User: Which surface of the target, a peptidylprolyl isomerase from Polyangiales, does this nanobody cover?
Target: MADAKRQRHPDEPAKITAKHILVKYAGAKKAPESVTRTREEGCLRAQEARSKLEQGASFADVVSEYSEEPGAKSREGSVGTIQRSDVVPQFADAAFELKPGEVSHVVETDYGFHVIMRTE
Starting nanobody: QVQLQESGGGLVQAGGSLRLSCAASGNINSRYDYGWYRQAPGKEREFVAGIFNNDGPYYADSVKGRFTISRDNAKNTVYLQMNSLKPEDTAVYYCAVGPSRSLLDLGGDIYWGQGTQVTVSS

Predicted complex (target, then binder):
């Protein structure tokens, strides 16, 4: 799971534009009381979300169903244009390795499990 | 080490307007994100509007076209202009501030105001 060999790619873009889906679990940072699933269940739920994207579901629909990041629905999961230092390292490492249009593996941060798509 | 001071709440008749302000002080830089959230009695806190570093503004569907978020970086202040107010807008409104993308659960810690009451009478 951990990428012990991850290094900043020398040709990494200074900025990217991305979207994400965040699945939380009980005990994740800032998880709402309504989220009672375990960490293991959270990981599986994020994998399900990623699978739906691979099968052609629209990102906005998957965000609406799966994302527990506050306000994600009204932004369709957008995180805007970011540089590496704008986000936590685990997210940055996964997001900045993507090509435009690519979807990441499931990525864990203290906030839960993310599925990331680079759009630009 | 961020302090928030909210103002501008109050009682207003339906159709009226209010302007909320939230002044932030402390260790804040130009890459910080600002947002407004609200909580009605018996409901969970919900997103209202956000203005992020190099992104936004964004609005909840229930307020689009009626509310406008703006910021003054020189004063580290975020505003929420609320027009065409409805009884459904009655809530405690909270300012939220944090490092870039913190309001999206991608950054550092979020600082919250203590809230300001907005009451819209019919």

Advisor: It covers a hydrophobic patch around the target's L22, V79, V87 and F91, bordered by charged residues such as K24, E69, R75 and D86. The binder reaches it mainly through CDR3, helped by CDR2. Numbering is sequential along each chain, without an antibody scheme. All structures and outcomes here are computed, and none comes from an assay.

User: The starting design is our baseline. What does R101G, in CDR3, do to the interaction?

Advisor: Nothing notable; the predicted interaction holds. The binder's R101 hydrogen-bonds to the target's V79 and T81 backbone and packs against I82 and V87. Glycine gives that up and only grazes D86, while the binder's G107 loses its hydrogen bond to Y111. The contacts don't explain why this costs so little. The baseline stays.

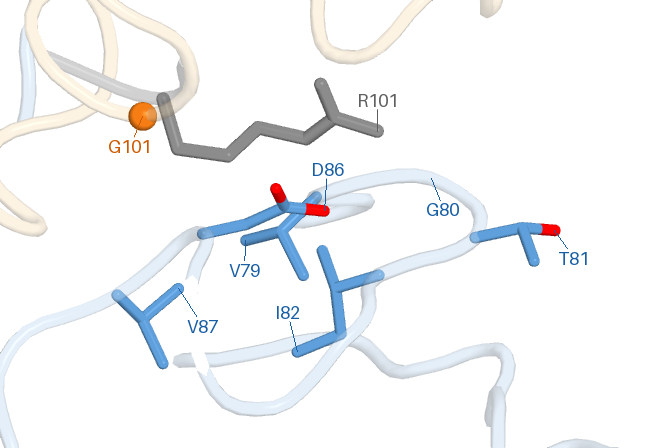
R101G near the target's V79, T81, I82 and V87, with the old side chain gray, the new one orange and target residues blue. In every panel, a dashed line is a polar contact in that particular model; only those that persist from model to model count as bonds in the text.

User: Tell me plainly whether N53K with D109T helps or harms binding.

Advisor: The pair harms predicted binding and is dropped. In CDR2, K53 forms a salt bridge with the target's D86, which asparagine only brushed. In CDR3, T109 gives up aspartate's salt bridge to the target's K29, and the binder's L104 comes off E69. The losses may outweigh the gain, but neither edit is isolated.

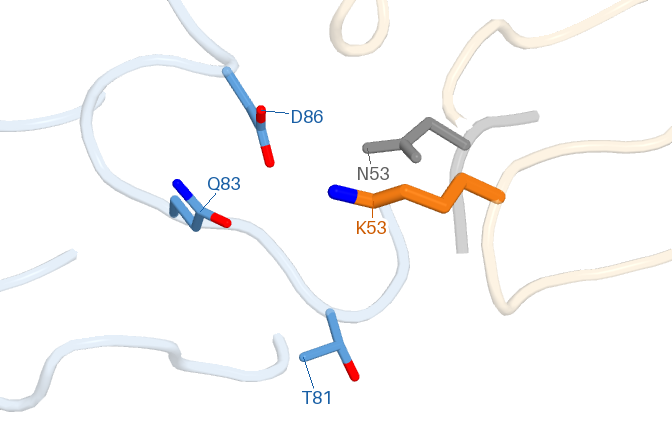
N53K beside the target's T81, Q83 and D86.

User: Is the L103F variant predicted to bind more strongly?

Advisor: No, it appears comparable, so the baseline stands. Leucine and phenylalanine at this CDR3 position both just skim the target's P70, so the ring finds nothing new to rest against.

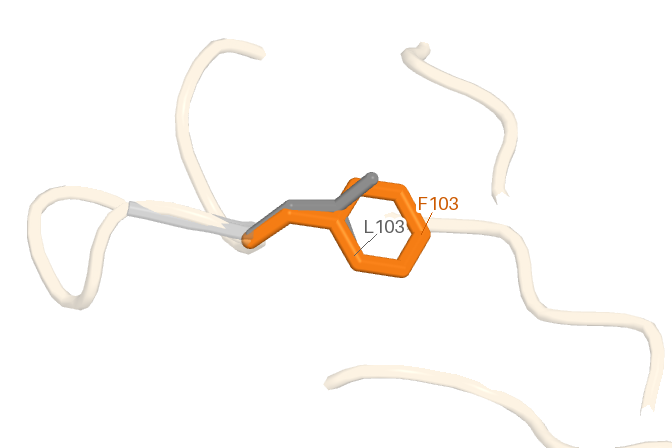
L103F, with no target residue close enough to draw.

User: Say what Y59V, in CDR2, does to the interaction.

Advisor: It tightens the modelled interaction and joins the baseline. Tyrosine hardly meets the target's S74, whereas V59 makes a backbone hydrogen bond to it. The binder's framework also gains: E44 packs on the target's P32 and bonds to the S34 backbone, and F47 rests on P70. Perhaps the smaller side chain lets this flank settle closer.

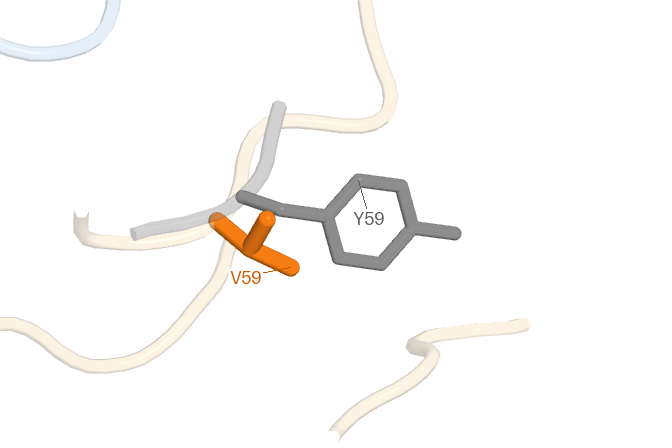
Y59V, with no target residue within drawing range.

User: Do P99R and L104E, both in CDR3, help or harm?

Advisor: Together they harm predicted binding severely and are discarded. L104 packs against the target's E69 and V79, but glutamate only grazes K30, P70 and Y111. R99 skims S85 and D86, where proline had no steady contact. The binder's S100 lets go of D86, although S102 gains a hydrogen bond to E69. Lost packing at 104 is a plausible cause, though this round cannot separate the edits.

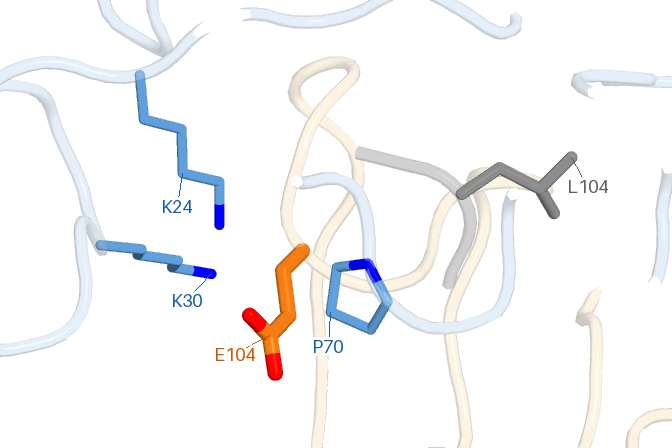
L104E near the target's K24, K30 and P70, with the old binder laid onto the new pose.

User: With V59 in place, is the R101G variant predicted to bind more strongly?

Advisor: No, it appears to bind more weakly, so arginine stays. Its bonds to the target's V79 and T81 and its packing on I82 and V87 vanish again. This time the binder's S100 also loses a hydrogen bond to D86, D61 leaves S74, and R31 ends up near the target's like-charged K15. The arginine's value seems to depend on the surrounding design.

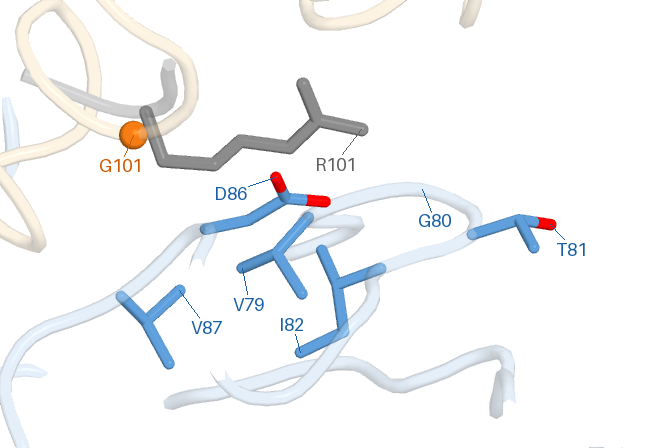
R101G beside the target's V79, T81, I82, D86 and V87.

User: What does L103F do on this baseline?

Advisor: It loosens the predicted interaction and is set aside. Leucine has no steady contact here, and phenylalanine merely brushes the target's E69 and P70. The binder's D61 stops packing on S74, so the effect may be indirect.

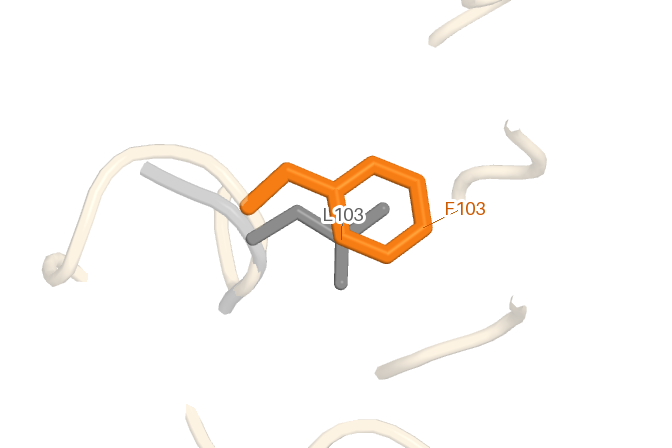
L103F, with no target residue near enough to show.

User: Does I110E, in CDR3, help or harm?

Advisor: It helps predicted binding and is carried forward. Isoleucine packs against the target's K30; glutamate keeps that packing and adds a salt bridge. Lysine has a hydrocarbon stem and a positive tip, and glutamate can meet both. That likely outweighs the packing lost between the binder's E44, F47 and D61 and the target's P32, P70 and S74.

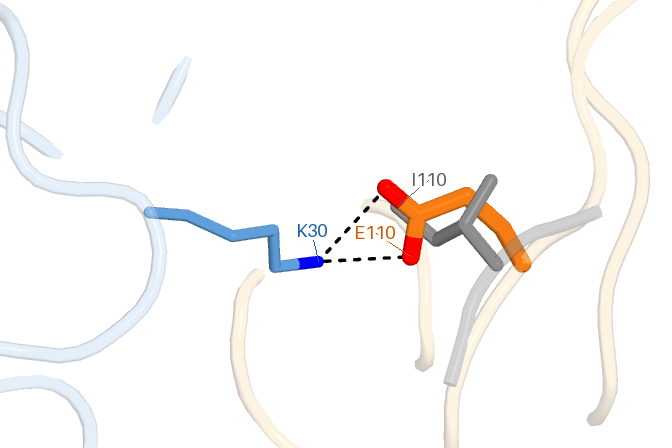
I110E beside the target's K30.

User: Is the variant with P99R and L103F predicted to bind more strongly?

Advisor: No, it appears to bind far more weakly, and neither edit is kept. Position 99 has no steady contact either way, and F103 only skims the target's E69 and P70. Elsewhere, the binder's D105 and D109 lose salt bridges to K30 and K29, and E44 loses a hydrogen bond to S34. The pair may unsettle CDR3.

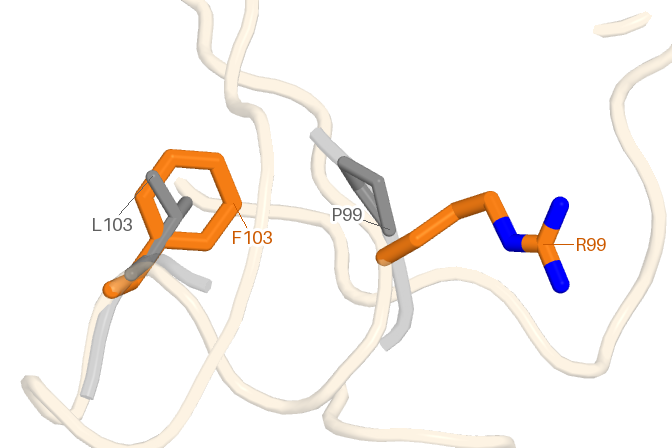
L103F and P99R, with no target residue close enough to draw.

User: Say what L104E does by itself.

Advisor: It greatly loosens the modelled interaction, so leucine remains. L104 packs against the target's E69, R75 and V79. Glutamate loses that packing and puts its negative charge near E69, where repulsion probably adds to the cost. A new hydrogen bond from the binder's D55 to the T81 backbone does not compensate.

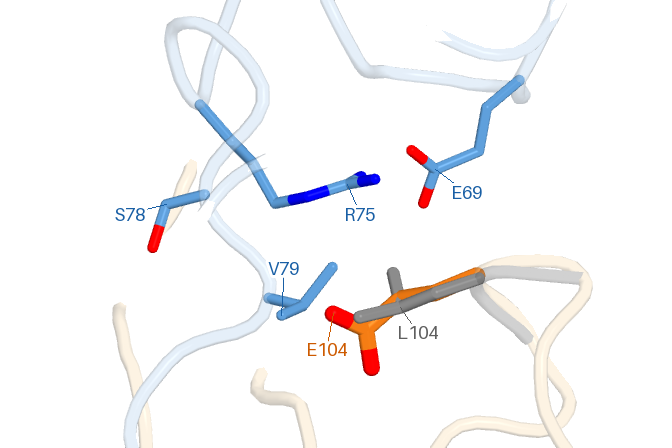
L104E among the target's E69, R75, S78 and V79.

User: Does L103F alone help or harm now that E110 is present?

Advisor: It harms predicted binding badly and is left out. A faint touch on the target's E69 becomes a faint touch on P70, which cannot explain so large a drop. Still, it shows that the round with P99R and L103F need not owe its result to the arginine.

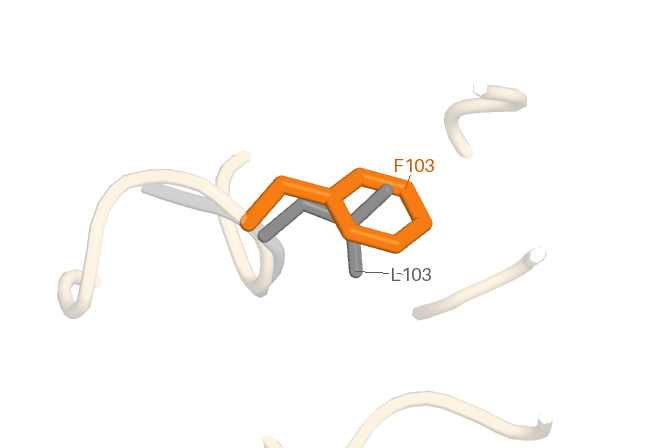
L103F, with no target residue in drawing range.

User: Is the N53W variant predicted to bind more strongly?

Advisor: No, it appears comparable, and the baseline is unchanged. Tryptophan, like asparagine, hardly reaches the target's D86. The binder's R31 gains a hydrogen bond to Q83, while F52 and D55 come off R75 and G80. These shifts may roughly cancel.

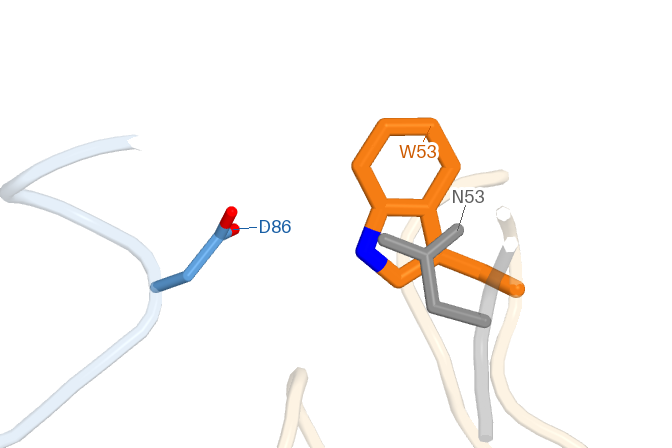
N53W near the target's D86.

User: What do P99R and S100G do together?

Advisor: They tighten the predicted interaction, and both enter the baseline. Position 99 still has no steady contact, and glycine grazes the target's D86 as serine did. Elsewhere, the binder's D61 gains a salt bridge to K73 and D105 packs on E69, while D109 loses its bridge to K29. Replacing rigid proline and adding flexible glycine may let CDR3 sit differently, but neither edit can take the credit alone.

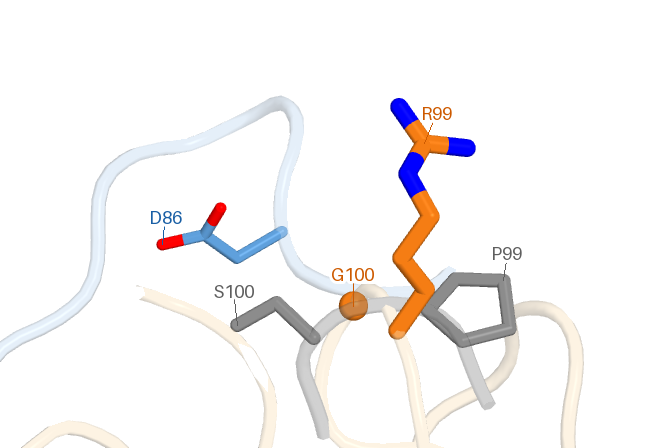
S100G and P99R near the target's D86.

User: Tell me plainly whether G100F with L104Y helps or harms.

Advisor: Neither, really; predicted binding is similar, so the baseline holds. F100 packs on the target's D86, which glycine only brushed. Y104 keeps leucine's packing on R75 and V79 but not E69. CDR2 gains hydrogen bonds to S78, G80 and T81, while the binder's D61 loses its bridge to K73 and E44 its bond to E33. It looks like an even trade.

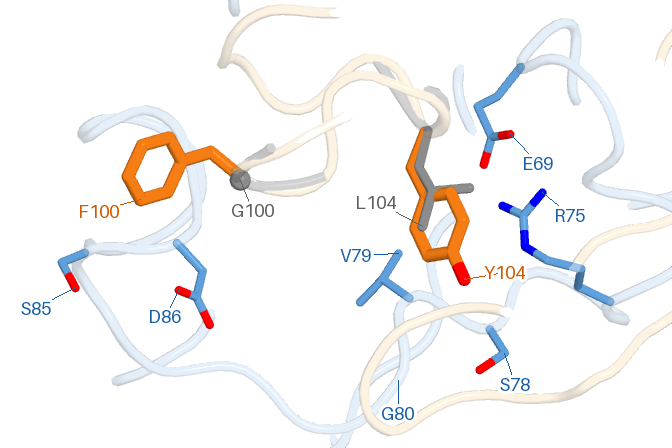
L104Y and G100F with the target's E69, R75, V79 and D86.

User: Is the variant with N53L and L104K predicted to bind more strongly?

Advisor: Yes, it appears to bind more strongly, and both edits are kept. L53 has no steady contact, where asparagine grazed the target's T81. K104 preserves leucine's packing on E69, R75 and V79 and adds a hydrogen bond to the V79 backbone. The binder's R101 loses its own bond there, and G107 its bond to Y111. Lysine's long stem may stand in for leucine, with its charge suiting E69 despite nearby R75, though N53L could also contribute.

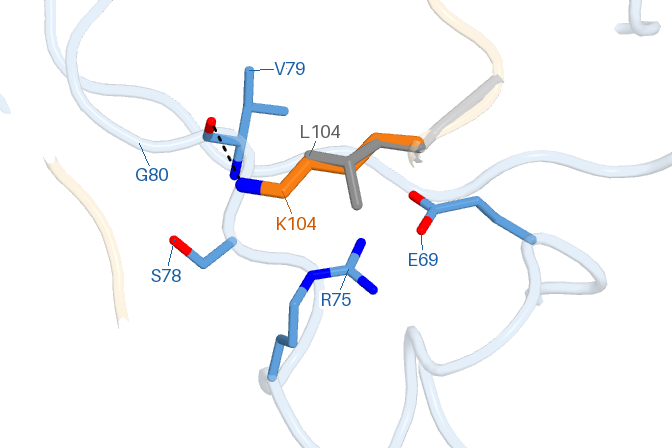
L104K among the target's E69, R75, S78, V79 and G80.

User: Which design comes out best overall?

Advisor: That last one, carrying N53L, Y59V, P99R, S100G, L104K and I110E. It is predicted to bind far better than the start, with a confidently modelled interface.
Final nanobody: QVQLQESGGGLVQAGGSLRLSCAASGNINSRYDYGWYRQAPGKEREFVAGIFLNDGPYVADSVKGRFTISRDNAKNTVYLQMNSLKPEDTAVYYCAVGRGRSLKDLGGDEYWGQGTQVTVSS

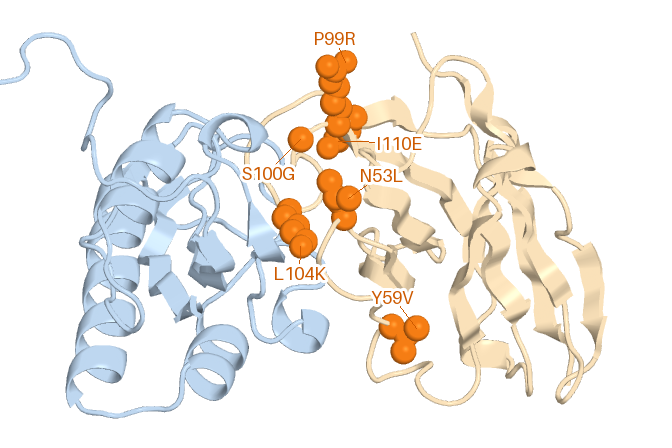
The final complex, with the target pale blue, the binder pale orange and side chains that differ from the start as orange spheres.

User: So what does this target want from a binder?

Advisor: The predictions favor a CDR3 that covers the hydrophobic patch and pairs with the lysines beside it. The binder's L106, never varied, packs on the target's H20, V79, V87 and F91. Acidic residues at 105 and 110 meet the target's K24 and K30, and arginine at 101 lies against I82 and V87. Position 104 suits a side chain with enough hydrocarbon to pack on R75 and V79: leucine, lysine or, apparently, tyrosine.

Outside CDR3, the binder's aromatic F52 and Y58 rest on the target's R75, and framework E44 bonds to E33 and S34. Valine is favored over tyrosine at 59, where the backbone meets S74. Arginine at 99 with glycine at 100 is favored as a pair.

The predictions argue against glutamate at 104, near the target's E69, and against phenylalanine at 103 or glycine at 101. Those last two look harmless in the starting design but weaken predicted binding on later baselines, so a tolerated edit needs checking again whenever the design changes.